Substitutions in an antibody Fv against molybdopterin converting factor subunit 1

The target was bacterial molybdopterin converting factor subunit 1: MKTVTIRYFAVLRERRGLAVEQKTTSCETVRELVDTLIAEHRLGLPSALIRVAIDHEFVDPADPLQEGSELVLIPPVAGG

The starting Fv, numbered sequentially along each chain, was: VH: QVQLQESGPGLVKPSQTLSLTCSFSGFSVSTKLQEWGWIRQPSGKGLEWLAYIINPEIPDYNPSLKSRLTISKDTSKNQVSLKITSVTAADTAVYFCARGGSITFDYWGQGTLVTVSS VL: DIQMTQSTSSLSASVGDRVTITCRASQRVGNELAWYQQKPGKAVKLLIYYANKLGSGVPSRFSGSGSGTDYTLTISSLQQEDFATYFCQQERVFPPTFGQGTKLEIK

Every structure and binding outcome here was computed rather than measured.

Introduced together into the starting design, our first reference, light-chain R92Y and V93G gave a lower predicted affinity. In CDR-L3, Arg92 had rested against target Leu18 and made a backbone hydrogen bond with target Ala19, while Val93 only grazed Leu18. The mutant could not be placed reliably on the target, so its contacts offered no explanation, and neither substitution could be blamed alone.

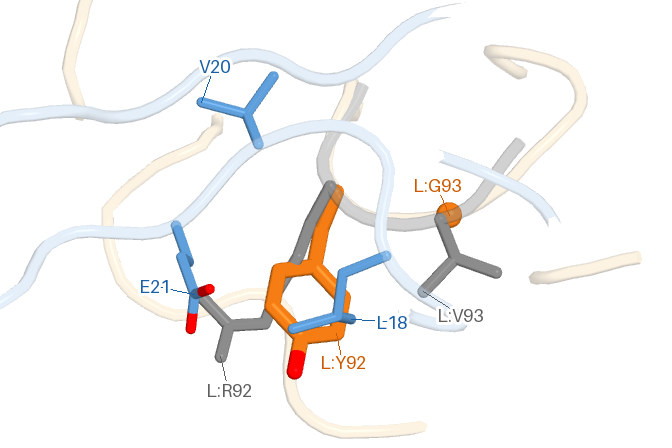
Light-chain R92Y and V93G overlaid on the reference pose near target Leu18, Val20 and Glu21, with old side chains gray, new ones orange and target residues blue. Here and below, any dashes link polar atoms that lie close in one sampled model; a bond that most other predictions lack is treated as absent in the text.

The light-chain E91D mutant was predicted to engage the target less strongly than the reference did. Glu91, in CDR-L3, had formed a salt bridge with target Arg7. Aspartate keeps the charge but is a methylene shorter, so it may have fallen short of the arginine, although no dependable model showed this.

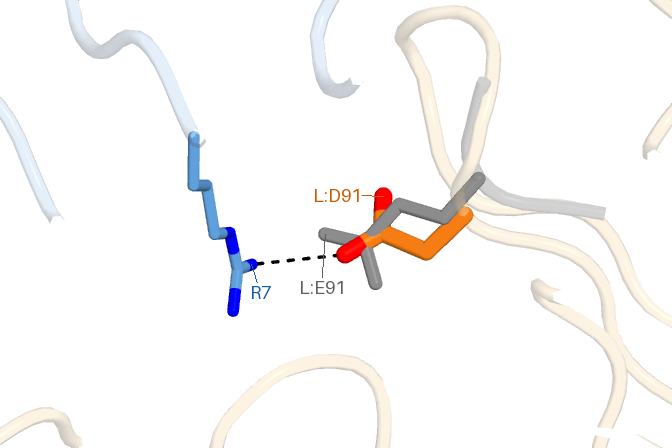
Light-chain E91D beside target Arg7.

As a result of light-chain F94Q, predicted affinity decreased. The ring of Phe94, in CDR-L3, had lain against target Arg13. An aromatic face suits the flat guanidinium group and aliphatic stem of arginine, and glutamine probably replaced it poorly, but the mutant's binding mode was uncertain.

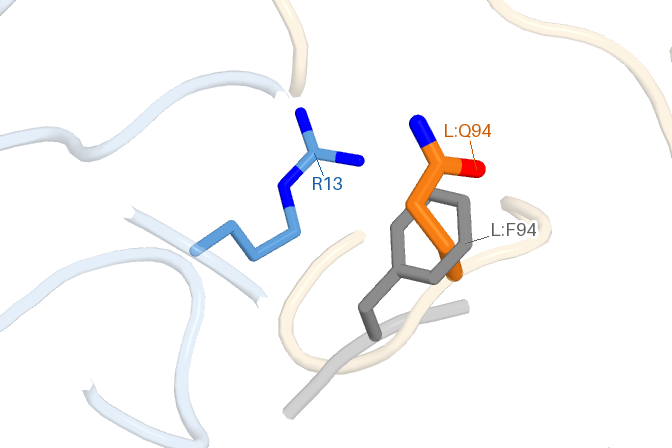
Light-chain F94Q beside target Arg13.

The heavy-chain I103L substitution spared predicted affinity. In CDR-H3, Ile103 had touched target Val20, whereas leucine leaned on target Arg7, and heavy-chain Asp60 gained a hydrogen bond to the backbone of target Ala10. The two isomers seemed to trade comparable contacts, and the reference was kept.

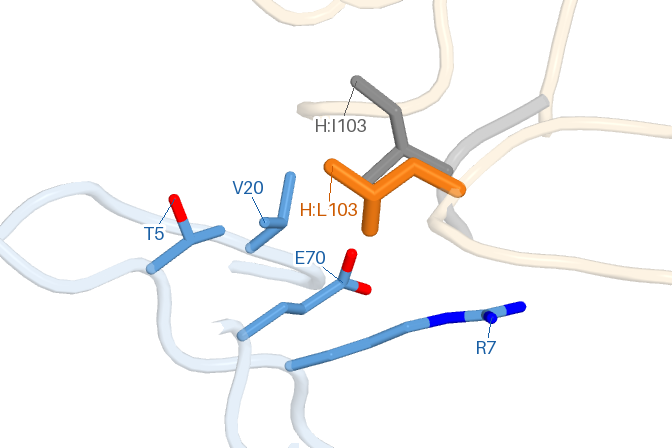
Heavy-chain I103L among target Thr5, Arg7, Val20 and Glu70.

Against the target, the light-chain E32F mutant was predicted to perform far better than the reference. Glu32, in CDR-L1, had held a charged side chain against the nonpolar target Val20. Phenylalanine covered that valine and extended to target Thr5 and Glu21. It probably helped by supplying a hydrophobic partner and removing a carboxylate that is costly to shield from water. This mutant became the reference.

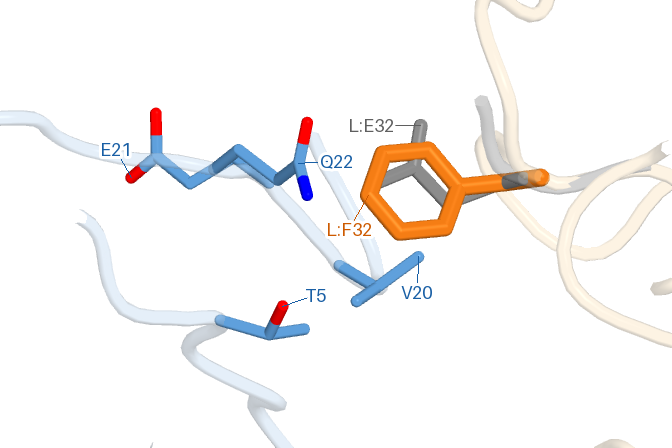
Light-chain E32F with target Thr5, Val20, Glu21 and Gln22.

Introduced into this new reference, heavy-chain I58F and R99S compromised predicted affinity. Ile58, in CDR-H2, had met target Pro75, and phenylalanine also reached target Ile74 and Val77. However, heavy-chain Leu33 lost contact with target Ala53, as did heavy-chain Pro56 with Val77. Position 99, in CDR-H3, made no lasting target contact before or after. The larger ring may have displaced its neighbors, or Arg99 may have supported its own loop.

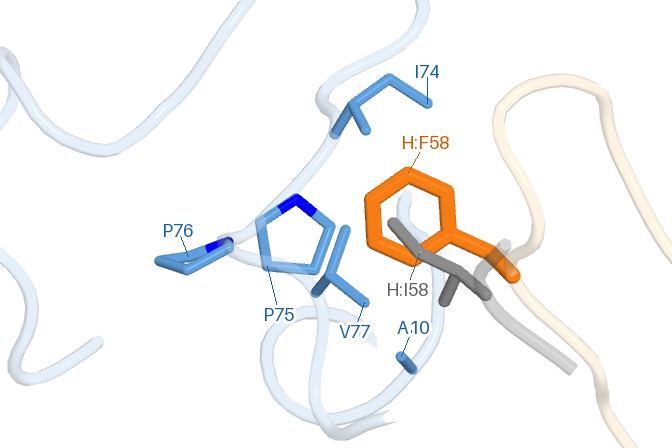
Heavy-chain I58F near target Ile74, Pro75 and Val77.

The mutant with heavy-chain K32S and E57K was predicted to bind about as strongly as the reference, and was not carried forward. Lys32, in CDR-H1, had formed a salt bridge with target Glu57, which serine merely brushed. Heavy-chain position 57 skimmed target Val77 with either charge, while heavy-chain Ile58 gained packing there. The salt bridge appeared dispensable in this combination.

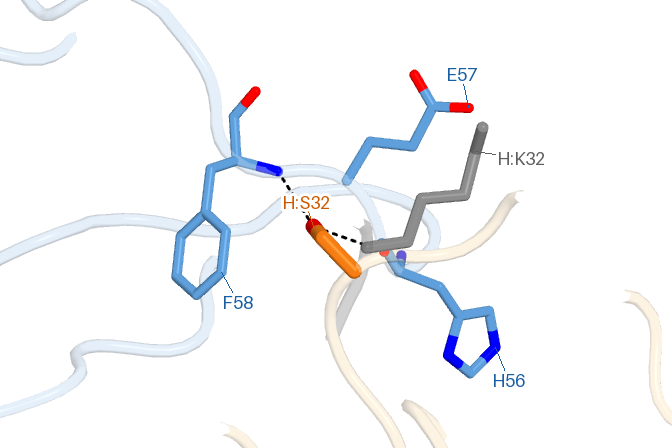
Heavy-chain K32S near target His56, Glu57 and Phe58.

With light-chain F32Y and F94Y, predicted affinity fell sharply. Tyr32 stayed against target Val20 and Glu21 and hydrogen-bonded to the backbone of target Gln22, but left target Thr5. Tyr94 lay on target Arg13 as phenylalanine had. Each substitution added only a hydroxyl, so the cost may have come from stripping water off polar groups, though this pair alone could not show at which site.

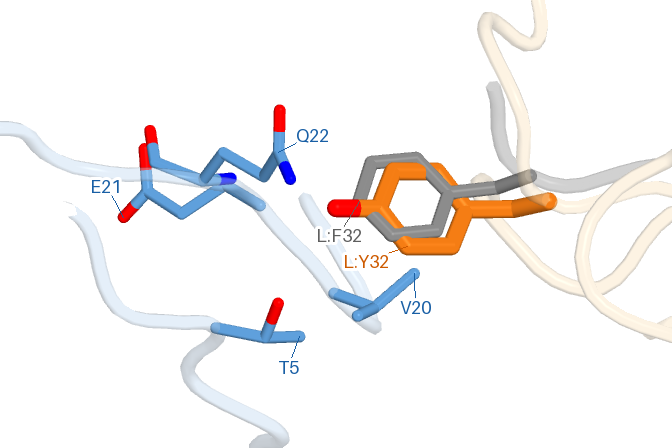
Light-chain F32Y with target Thr5, Val20, Glu21 and Gln22.

The light-chain F32N and Y50F substitutions severely compromised predicted affinity. Of the target residues that Phe32 had covered, the small, polar asparagine retained only Val20. In CDR-L2, Phe50 lacked the hydroxyl of Tyr50, which had hydrogen-bonded to target Glu70, and settled against target Thr5 instead. Both the lost nonpolar cover and the lost bond could have contributed.

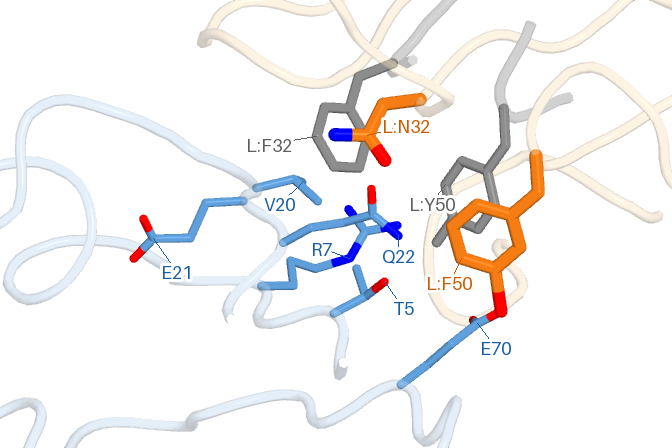
Light-chain F32N and Y50F near target Thr5, Val20, Glu21 and Glu70.

In the predictions, the mutant with heavy-chain T31A and N55D performed on par with the reference, which stayed in place. Thr31 in CDR-H1 and Asn55 in CDR-H2 had only grazed target Phe58, and their replacements made no stable contact. Heavy-chain Leu33 gave up its backbone-to-backbone bond with target His56 and its packing with target Val72, meeting target Glu57 instead. This edge of the interface seemed to tolerate some rearrangement.

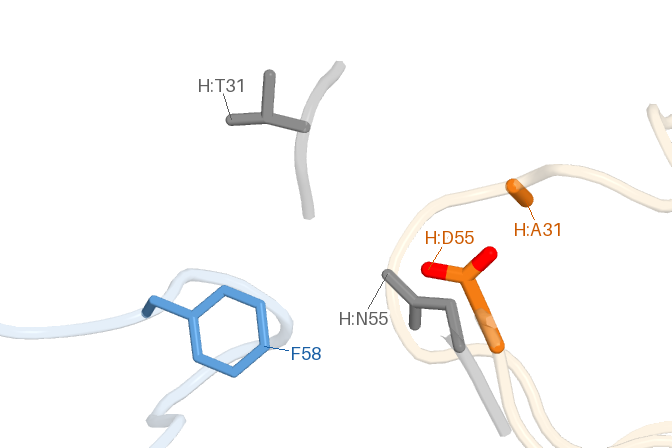
Heavy-chain T31A and N55D beside target Phe58.

Introduced alone, light-chain F32Y gave a lower predicted affinity. Tyrosine kept target Thr5 and Val20 but lost Glu21, and new packing of heavy-chain Asn55 on target Phe58 and light-chain Arg92 on Val20 did not compensate. The hydroxyl thus appeared unwelcome here. The loss was smaller than when F94Y accompanied it, suggesting that F94Y had carried a cost of its own.

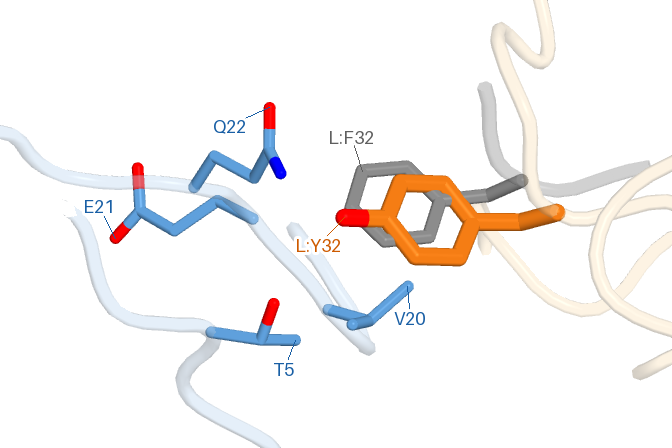
Light-chain F32Y near target Thr5, Val20, Glu21 and Gln22.

The heavy-chain K32I mutant was predicted to engage the target about as strongly as the reference did. Isoleucine exchanged the salt bridge to target Glu57 for packing against target Phe58 and a backbone hydrogen bond to target His56. Heavy-chain Leu33 lost its backbone pairing with His56, while heavy-chain Ile58 reached target Val77. Again the charge seemed replaceable, but the reference kept Lys32.

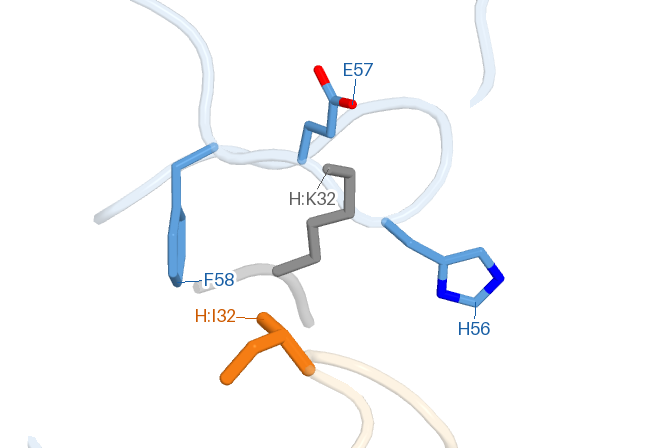
Heavy-chain K32I near target His56, Glu57 and Phe58.

After light-chain F32I, predicted affinity held. Isoleucine kept target Val20 but not Thr5 or Glu21. Light-chain Tyr50 traded its bond to target Glu70 for packing on Thr5, and light-chain Arg92 gained a backbone hydrogen bond with Val20. Nonpolar cover of the valine therefore seemed to matter more than aromaticity. Phe32 remained in the reference.

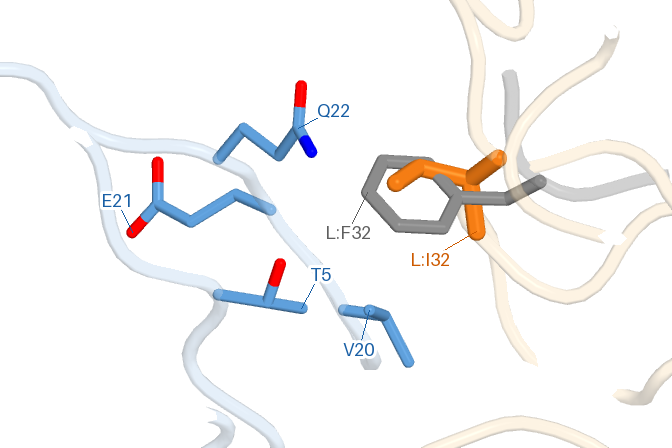
Light-chain F32I with target Thr5, Val20, Glu21 and Gln22.

Together, heavy-chain I103G and light-chain V93Y boosted predicted affinity. Ile103 had no persistent target contact in the current reference, and glycine only brushed target Arg7. Tyr93 packed against target Leu18, which valine had scarcely reached, taking over that contact from light-chain Arg92. Light-chain Tyr50 also gained a hydrogen bond to Arg7. Better cover of the leucine, more room around the arginine, or both could explain the gain. This mutant became the reference.

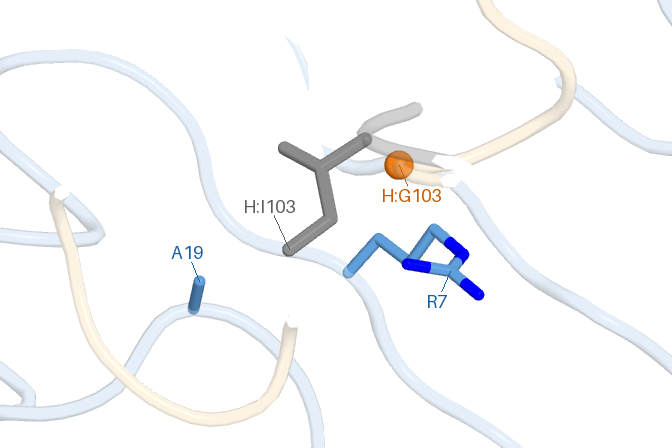
Heavy-chain I103G near target Arg7 and Ala19.

Introduced into that reference, heavy-chain Y52L and light-chain F32M gave a much lower predicted affinity. Leu52, in CDR-H2, still met target Phe9, and Met32 kept target Val20, Glu21 and Gln22 while losing Thr5. Heavy-chain Glu35 left Phe9 for a salt bridge with target Arg7, light-chain Asn31 bonded to Gln22, and heavy-chain Leu33 loosened from target His56 and Val72 toward Glu57. Flexible aliphatic chains may have fitted less snugly than the rings, but their effects could not be separated.

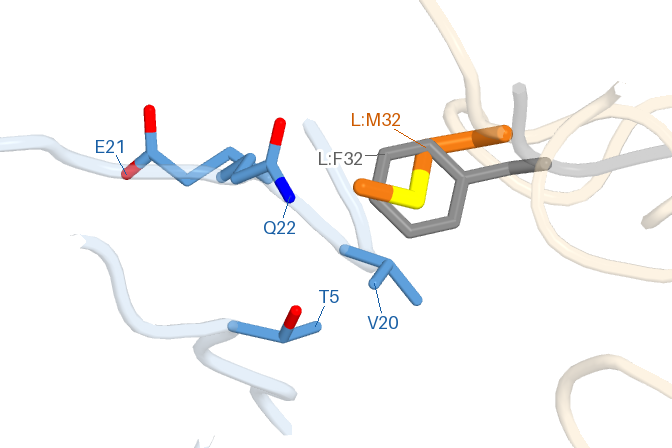
Light-chain F32M with target Thr5, Val20, Glu21 and Gln22.

The mutant with light-chain R92G and Y93E was predicted to bind far less strongly than the reference. Gly92 lost the backbone hydrogen bonds to target Ala19 and Val20, and Glu93 hardly reached target Leu18. Heavy-chain Glu35 also left target Phe9, although heavy-chain Ile54 gained target Ile74. Glycine may have made the loop too mobile for backbone pairing, and a carboxylate is a poor partner for leucine.

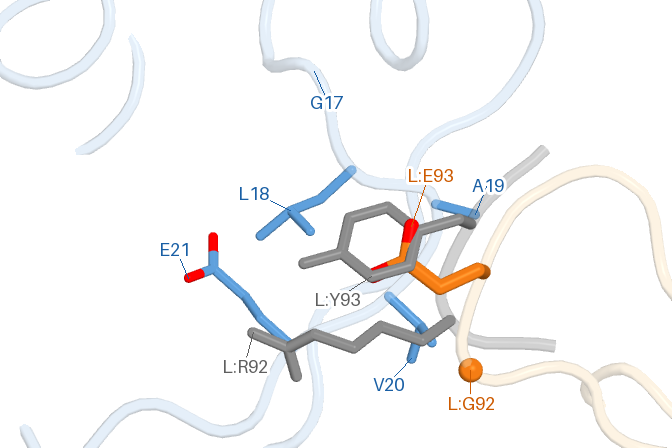
Light-chain R92G and Y93E along target Leu18, Ala19 and Val20.

As a result of heavy-chain S102Y and light-chain Y93N, predicted affinity decreased. Ser102, in CDR-H3, had made a backbone hydrogen bond to target Arg7. Tyrosine instead spread over target Arg7, Phe9, His56 and Val72 and hydrogen-bonded to His56. Meanwhile Asn93 abandoned target Leu18, and heavy-chain Lys32 lost its salt bridge. Either uncovering the leucine outweighed the new contacts, or the bulky tyrosine was perhaps itself a poor fit.

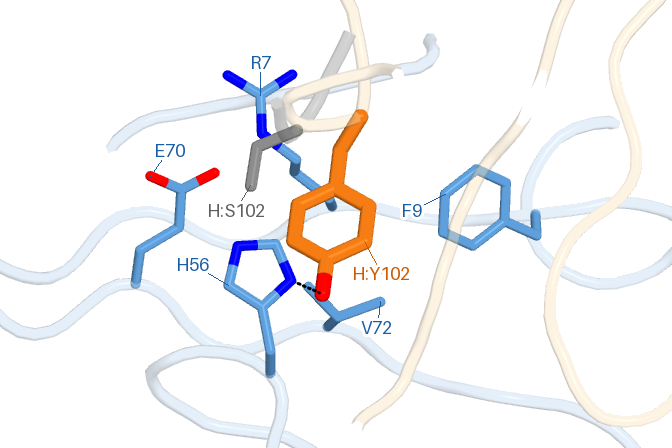
Heavy-chain S102Y among target Arg7, Phe9, His56, Glu70 and Val72.

The best design, predicted to bind far better than the start and modelled with a confident interface, carried light-chain E32F and V93Y and heavy-chain I103G: VH: QVQLQESGPGLVKPSQTLSLTCSFSGFSVSTKLQEWGWIRQPSGKGLEWLAYIINPEIPDYNPSLKSRLTISKDTSKNQVSLKITSVTAADTAVYFCARGGSGTFDYWGQGTLVTVSS VL: DIQMTQSTSSLSASVGDRVTITCRASQRVGNFLAWYQQKPGKAVKLLIYYANKLGSGVPSRFSGSGSGTDYTLTISSLQQEDFATYFCQQERYFPPTFGQGTKLEIK

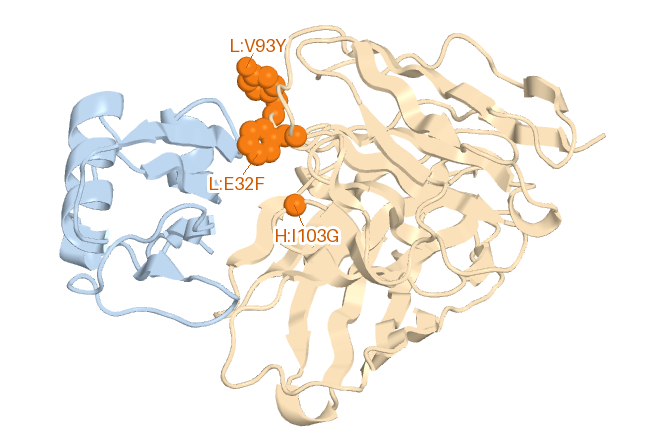
The final complex, with the target pale blue, the binder pale orange and side chains that differ from the start as orange spheres.

Overall, the predictions favored a binder that covered target Leu18 and Val20 and paired with the backbone there. At light-chain position 32 they favored nonpolar phenylalanine or isoleucine over glutamate or tyrosine. In CDR-L3 they favored Glu91 reaching target Arg7, Arg92 making the backbone bonds, Phe94 against target Arg13, and Tyr93 over Leu18, whose benefit was seen together with heavy-chain Gly103.

The favored design also kept light-chain Tyr50 bonded to target Arg7 and Glu70. From the heavy chain, Leu33 lay among target Ala53, Val72 and Ile74, Tyr52 and Ile54 met target Phe9, and Asp60 paired with target Arg13, though none of these was tested alone. Heavy-chain positions 31, 32, 55 and 57 tolerated the substitutions tried. The predictions argued against shortening the acid at light-chain 91, adding polarity at light-chain 32 or 94, and combinations that gave up the Leu18 packing or the backbone pairing. Larger rings at heavy-chain 58 and 102 added contacts, yet both belonged to mutants with lower predicted affinity.